Interviewer: The target is subunit A of an archaeal glutamine-hydrolyzing GMP synthase: MKILVVDNGSQYAHRIYRTLQDLKAETKLVPNTTPVSELNCDGIVLSGSGVLLSAGAPMGNCKDYLDNFKGPILGICAGHQLIGEHFGGKISPASGNEGSTPEFGLTEITIDKENDLFKGIPAKISAWESHNDEISELPKDLESLAHSESCAVEALKHRKKPIYGIQFHPEVQHTQHGKDIYKNFIGIVKR

The starting minibinder is: TVVLDSEDEAFELADRVDEFVFENFGDVVGYYIYEEDGKWIVVLTVKEHQLDDVAEFVEELLAQR

The predicted pose of the binder on its target:
């Protein structure tokens, strides 16, 4: 079972790779310019980006992966936001949204719904955040799974496809249960 | 930028620096790790106010090798 990490230019992408290695998954970092036909794997993780999605972050072929990759997909931070945008939602700076603020540092996340991605995870966890942008409108094909006091959509899943997104960083060791979340994704890929 | 002999050493260095930055600044260090010509390169991303302390810590780590 092989999971590729699609590198969108995140300073944390190597942490995703390290976490999957520690969980004994066969894994590799690949450029986001990799053709979908060359993704020889069972699942993929879309990293965040050092550039805001609202500022034109170069996400390469990731939209093609969302349409044409046949295995499970997990998007982190900018990858999560891209999923929201791709399926018809809106991305905007959190400072411009009512009731929202940018999130930097440890933030309390409330998991609103049980699902395969958060199986066995406590309803409230402390998680590392580093984002200015957020999903401001969630499309009907996507379901919100978590929130914080300052960000309405901290996690999502597609209602029909095995596509998941997380706004926070489970790959950062200070995120409570971060490894367990990636272990759950590995479980989803194995199905 | 730090040059090391193995992937394990590269990630160990990144882990040590991450602990230092979190303990002293309450922050999470960014990094990139890649192989070039049989050596493993670690590029650490830190904020300007962290730079002198991180550089000194890295120099101390490398001096212990």
């Amino acid at each position: 079972m092989k999971i590729l990490v699609v590198d969108n230019g995140s300073q944390y992408a190597h942490r995703i790779y390290r976490t999957l290695q520690d969980l004994k998954a066969e894994t590799k970092l690949v450029p986001n310019t990799t053709p979908v036909s060359e993704l020889n794997c069972d699942g993929i993780v879309l990293s965040g980006s050092g550039v805001l999605l609202s500022a034109g972050a170069p996400m390469g072929n990731c939209k093609d992966y969302l349409d044409n990759f046949k295995g499970p997909i997990l998007g982190i931070c900018a990858g999560h936001q891209l999923i929201g945008e791709h399926f018809g939602g809106k991305i905007s700076p959190a400072s411009g949204n009512e009731g929202s603020t940018p999130e930097f540092g440890l933030t309390e996340i409330t998991i609103d719904k049980e699902n395969d991605l958060f199986k066995g995870i406590p309803a409230k966890i402390s998680a590392w955040e580093s984002h200015n942008d957020e999903i401001s409108e969630l499309p009907k094909d996507l379901e919100s799974l978590a929130h914080s006091e300052s960000c309405a959509v901290e996690a999502l899943k597609h209602r029909k496809k095995p596509i998941y997104g997380i706004q926070f960083h489970p790959e950062v060791q200070h995120t409570q249960h971060g490894k367990d979340i990636y272990k759950n994704f590995i479980g989803i890929v194995k199905r | 930028t730090v040059v090391l002999d193995s992937e394990d050493e590269a990630f160990e260095l990144a882990d040590r620096v991450d602990e230092f930055v979190f303990e002293n600044f309450g922050d999470v260090v960014g990094y990139y790790i890649y192989e070039e010509d049989g050596k493993w390169i670690v590029v650490l991303t830190v904020k300007e106010h962290q730079l002198d302390d991180v550089a000194e810590f890295v120099e101390e780590l490398l001096a212990q090798r």

All structures and outcomes here are computed predictions, and real binding may differ.

What do the binder replacements D18S and F22I in the first helix, with I33L in the second strand, do?

Designer: The predicted effect is negative. Neither the start nor this mutant has a reliable placement on the target, so contacts cannot explain why.

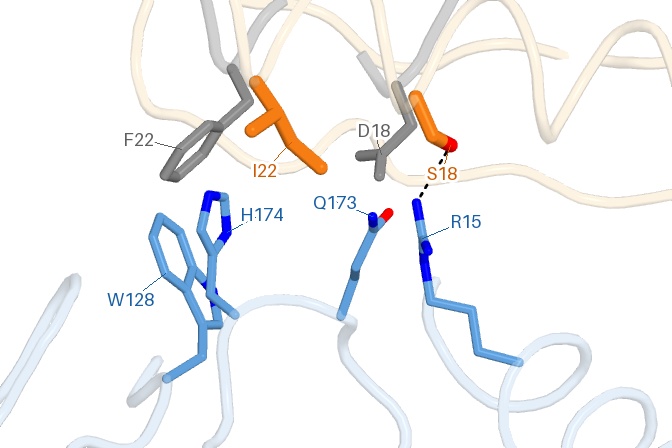
F22I and D18S with target Arg15, Trp128, Gln173 and His174; close-ups show old side chains gray, new ones orange and target residues blue. Dashes in these pictures mark polar contacts in a single prediction; the description keeps to bonds found in a majority of the models.

Interviewer: What about E19Y in the helix, D27S in the following loop and Y31D in the second strand?

Designer: They are expected to hurt. The binding position remains uncertain, and the start stays ahead.

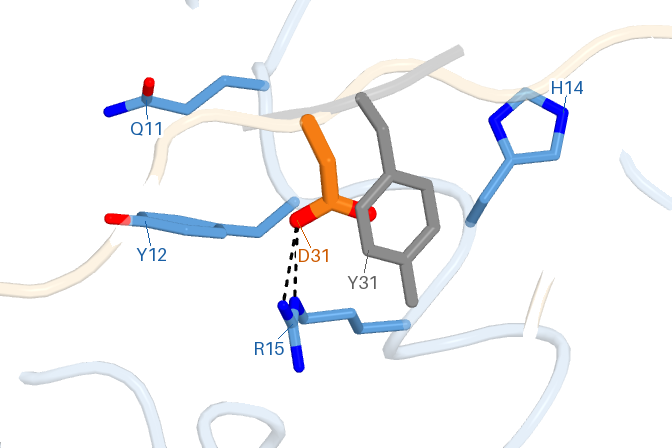
Y31D with target Gln11, Tyr12, His14 and Arg15.

Interviewer: And E19Q alone?

Designer: Predicted binding is essentially unchanged. Swapping the acid for an amide leaves the placement unresolved.

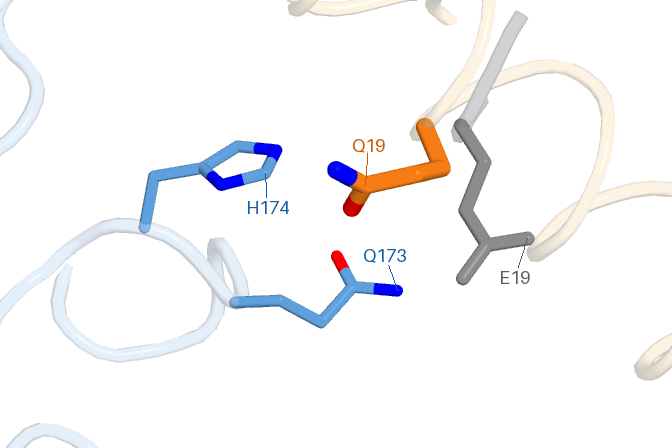
E19Q with target Gln173 and His174.

Interviewer: How do E7N and F22H, both in the helix, fare?

Designer: This mutant underperforms in silico, again without a dependable complex to interpret.

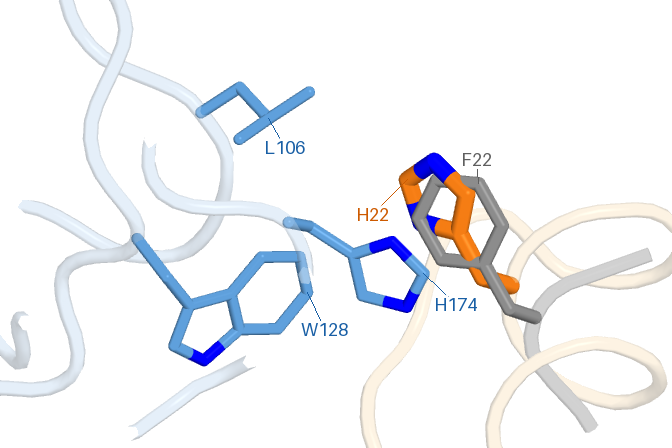
F22H with target Leu106, Trp128 and His174.

Interviewer: Suppose E7H and F11W in the helix join D27G in the loop?

Designer: Together they are predicted to diminish binding. No clear arrangement emerges, so we keep the start.

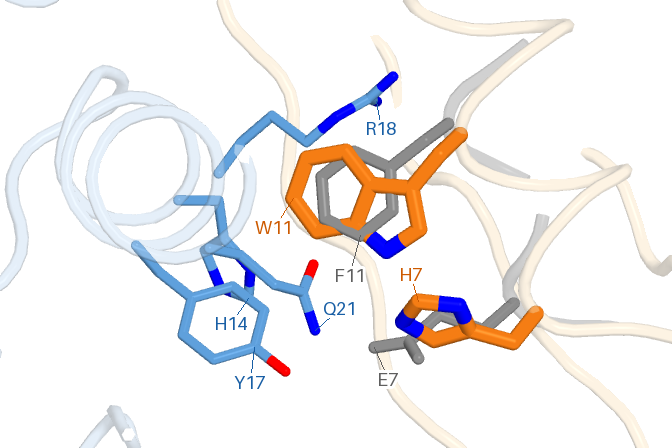
F11W and E7H with target His14, Tyr17, Arg18 and Gln21.

Interviewer: What happens with G26N and V29P in the loop?

Designer: The predicted effect is positive, making this the best design so far. A defined interface appears: Pro29's backbone hydrogen-bonds to target Arg15, and Asn26 grazes target Trp128. Losing glycine and gaining proline may both stiffen the loop, but their contributions cannot be separated.

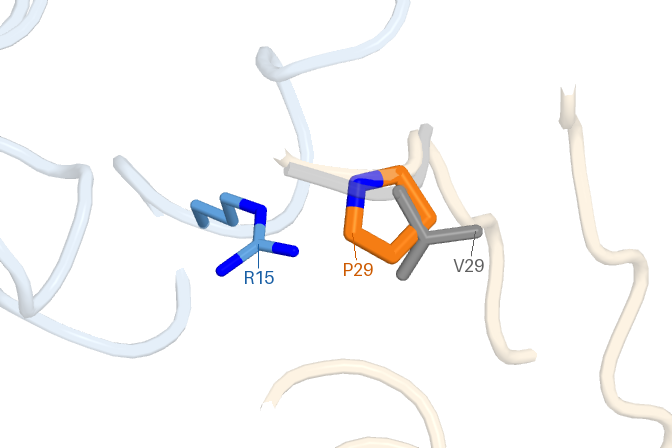
V29P with target Arg15.

Interviewer: From there, what about D15E and D18W in the helix, with P29W?

Designer: They are expected to hurt badly, and the placement becomes uncertain again. Binder Asp15 had a salt bridge to target Arg18. Binder Asp18 had one to target Arg15, plus hydrogen bonds to target Gln173 and His174. Tryptophan cannot supply that charge, a plausible cause, though Pro29 is lost too.

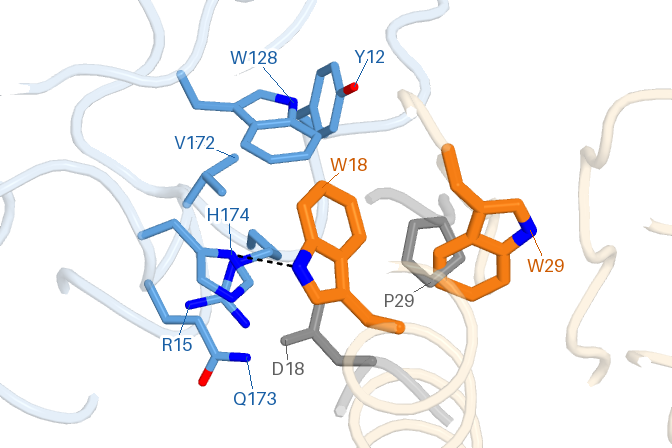
D18W and P29W with target Tyr12, Arg15, Trp128, Val172, Gln173 and His174.

Interviewer: And T1S at the binder's tip, I33V, and T45V in the third strand?

Designer: This mutant outperforms by a wide margin in silico and becomes the best design so far. Ile33 rested against target His14, whereas Val33 hydrogen-bonds to it through the backbone, perhaps because a smaller side chain allows a closer approach. Ser1 makes no lasting contact, and position 45 still only brushes target Gln11.

Elsewhere, binder Glu7 gains a hydrogen bond to target Tyr17, while binder Phe11 settles against that ring and forms a backbone hydrogen bond with target Arg18. No single replacement can take the credit.

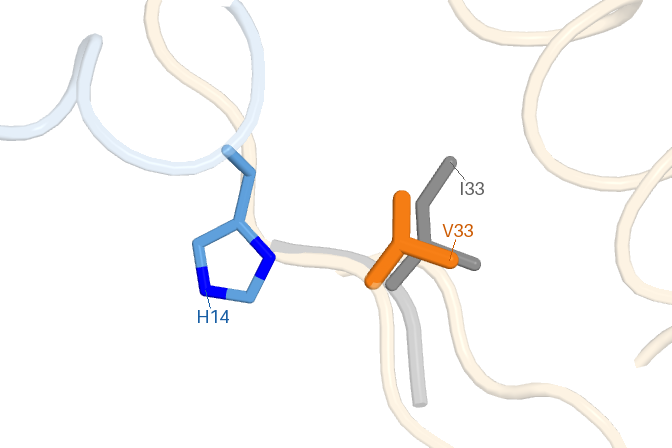
I33V with target His14.

Interviewer: What do E19D and, in the loop, V28I do?

Designer: Their predicted effect is negative, even though Asp19 gains a hydrogen bond to target Gln173 and Val45 fits more closely against target Gln11. Like valine, Ile28 nestles against target Tyr12, Trp128 and Val172, but the backbone hydrogen bond to Tyr12 disappears. The extra bulk may displace the loop.

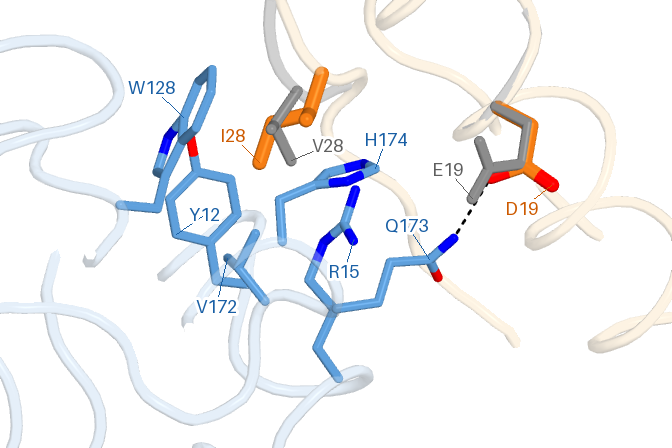
V28I and E19D with target Tyr12, Arg15, Trp128, Val172, Gln173 and His174.

Interviewer: How about D18M by itself?

Designer: It is predicted to diminish binding sharply. Methionine still lies against target Gln173, but loses the salt bridge to target Arg15 and both hydrogen bonds. Binder Asp15 switches from target Arg18 to Arg15, binder Asp8 picks up Arg18, and the backbone bonds at Phe11 and Pro29 vanish. The acid at position 18 apparently organizes much of the interface.

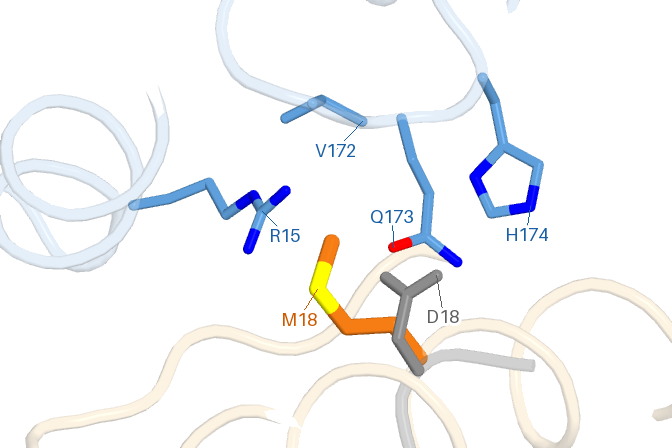
D18M with target Arg15, Val172, Gln173 and His174.

Interviewer: What if E19D is paired with D27P?

Designer: The mutant underperforms severely in silico and has no reliable placement. Glu19 only skimmed target Gln173 and His174, and Asp27 target Trp128, so lost contacts explain little. Proline here might distort the loop.

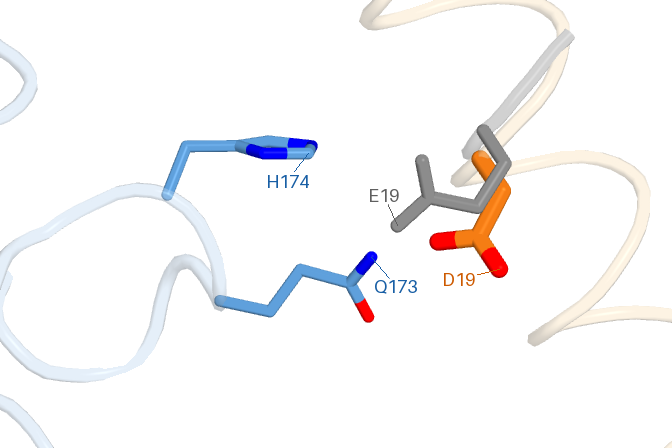
E19D, with the mutant laid onto the earlier design's pose, beside target Gln173 and His174.

Interviewer: And F22H with Y32N and V33H in the second strand?

Designer: The predicted effect is strongly negative, with no convincing complex left. Phe22 sat against target Leu106 and His174, while Tyr32 and Val33 engaged target His14. Making both patches more polar probably sacrifices their fit.

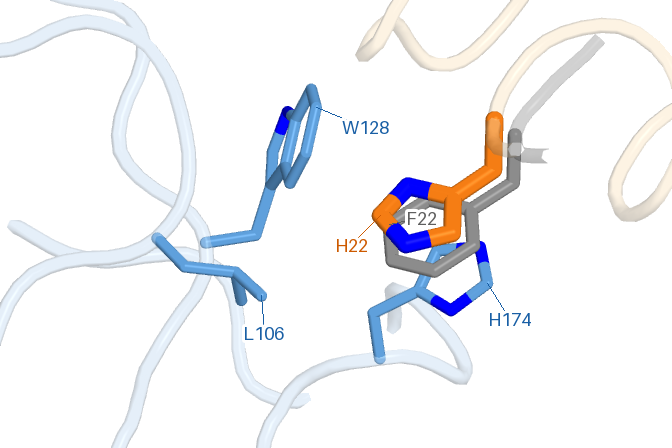
F22H with target Leu106, Trp128 and His174.

Interviewer: What about F22H with E7L?

Designer: That pair is expected to hurt greatly. Leucine cannot make Glu7's hydrogen bonds to target Tyr17 and Gln21. His22 keeps contact with target His174 but loses Leu106, and binder Asp18 loses its hydrogen bond to His174. Either replacement could be responsible.

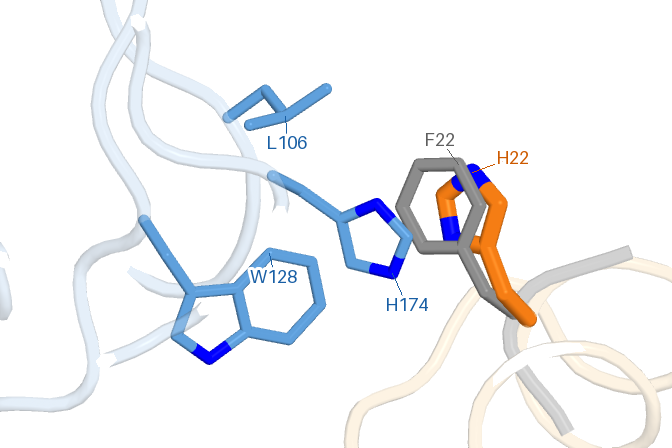
F22H with target Leu106, Trp128 and His174.

Interviewer: And F22M alone?

Designer: It underperforms in silico. Methionine retains target His174 but trades Leu106 for Trp128, and binder Asp18 again loses its bond to His174. Being hydrophobic seems insufficient; phenylalanine's flat ring may suit this patch better.

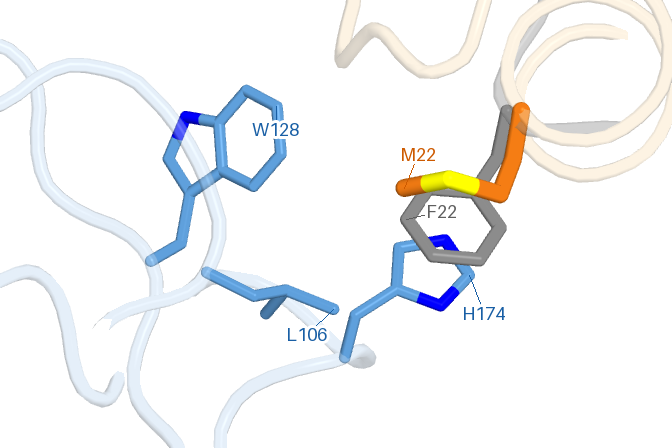
F22M with target Leu106, Trp128 and His174.

Interviewer: How does F22M do alongside D18E and N26G?

Designer: The combination is predicted to diminish binding heavily. Met22 again misses target Leu106, and Gly26 still grazes target Trp128. Glu18 keeps the salt bridge to target Arg15, but now hydrogen-bonds to the backbone of Gln173 and no longer to His174. Target Arg18 exchanges binder Asp15 for Asp8. The longer acid may shift the helix, or glycine may loosen the loop.

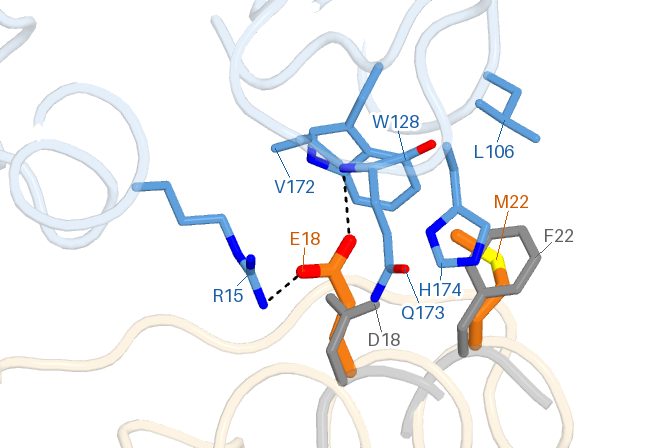
D18E and F22M with target Arg15, Leu106, Trp128, Val172, Gln173 and His174.

Interviewer: What does D15E do on its own?

Designer: It is predicted to boost binding and gives a new best design so far. Glu15 keeps the salt bridge to target Arg18, and binder Asp8 adds another. Binder Glu7 now rests on target Tyr17, and Phe11 on target His14.

The longer side chain may let the helix seat better. That seems to outweigh its proximity to negatively charged target Asp22, and the loss of both Phe11's backbone bond and binder Tyr31's contact with His14.

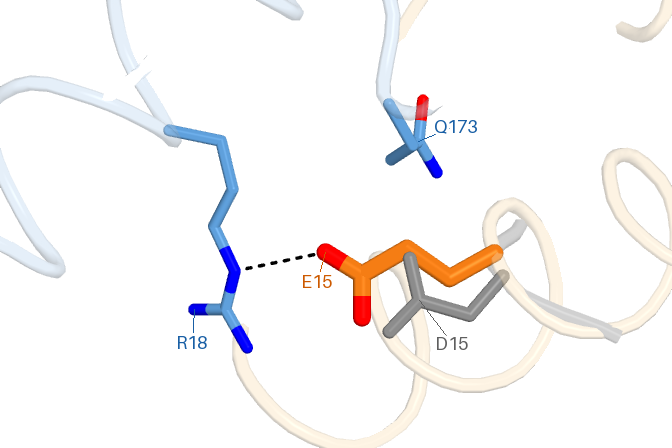
D15E with target Arg18 and Gln173.

Interviewer: And F11Y, E15D and D27S together?

Designer: They are expected to hurt. Tyr11 keeps the contacts with target His14, Tyr17 and Arg18 and adds a hydrogen bond to His14, while Ser27 still skims target Trp128. Binder Asp15, however, has no salt bridge to target Arg18. That fits the preference for glutamate, though the other replacements may contribute.

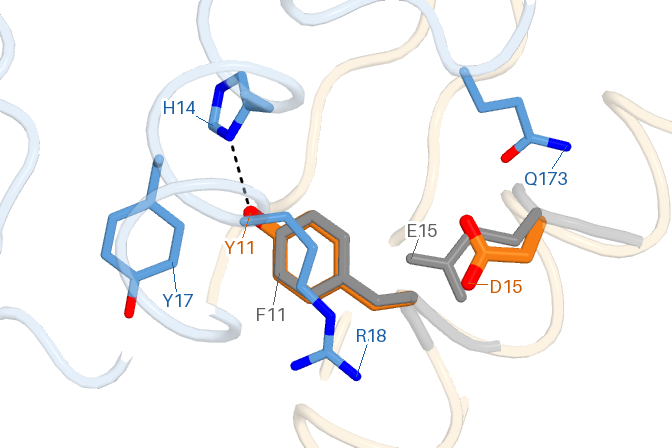
F11Y and E15D with target His14, Tyr17, Arg18 and Gln173.

Interviewer: Which design is best overall?

Designer: The one carrying G26N, V29P, T1S, I33V, T45V and D15E. It far outperforms the start in silico, with a confidently modelled interface. Its sequence is: SVVLDSEDEAFELAERVDEFVFENFNDVPGYYVYEEDGKWIVVLVVKEHQLDDVAEFVEELLAQR

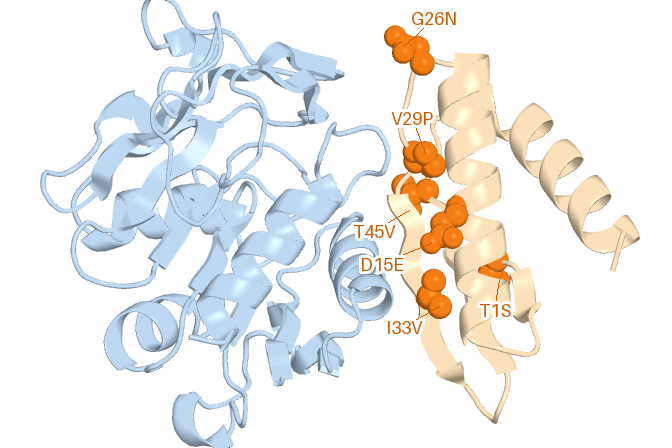
The whole final complex, with the target pale blue, the binder pale orange and side chains that differ from the start as orange spheres.

Interviewer: What does this target want from a binder?

Designer: The predictions favor a helix presenting acids to the target's arginines: binder Asp18 for target Arg15 and His174, and binder Asp8 and Glu15 for target Arg18. Binder Glu7 supplies hydrogen bonds to target Tyr17 and Gln21. Aromatic rings complete this face, with Phe11 against target His14, Tyr17 and Arg18, and Phe22 against target Leu106 and His174.

In the loop and strand, they favor compact side chains and backbone hydrogen bonds: binder Val28 to target Tyr12, Pro29 to Arg15, Tyr31 to Gln11 and Val33 to His14. Binder Tyr32 covers target Gln11 and His14.

The clearest things to avoid are a hydrophobic residue in place of Asp18, methionine in place of Phe22 and shortening Glu15. Extra bulk at 28, proline at 27 and leucine at 7 also look unfavorable, but appear only alongside other replacements.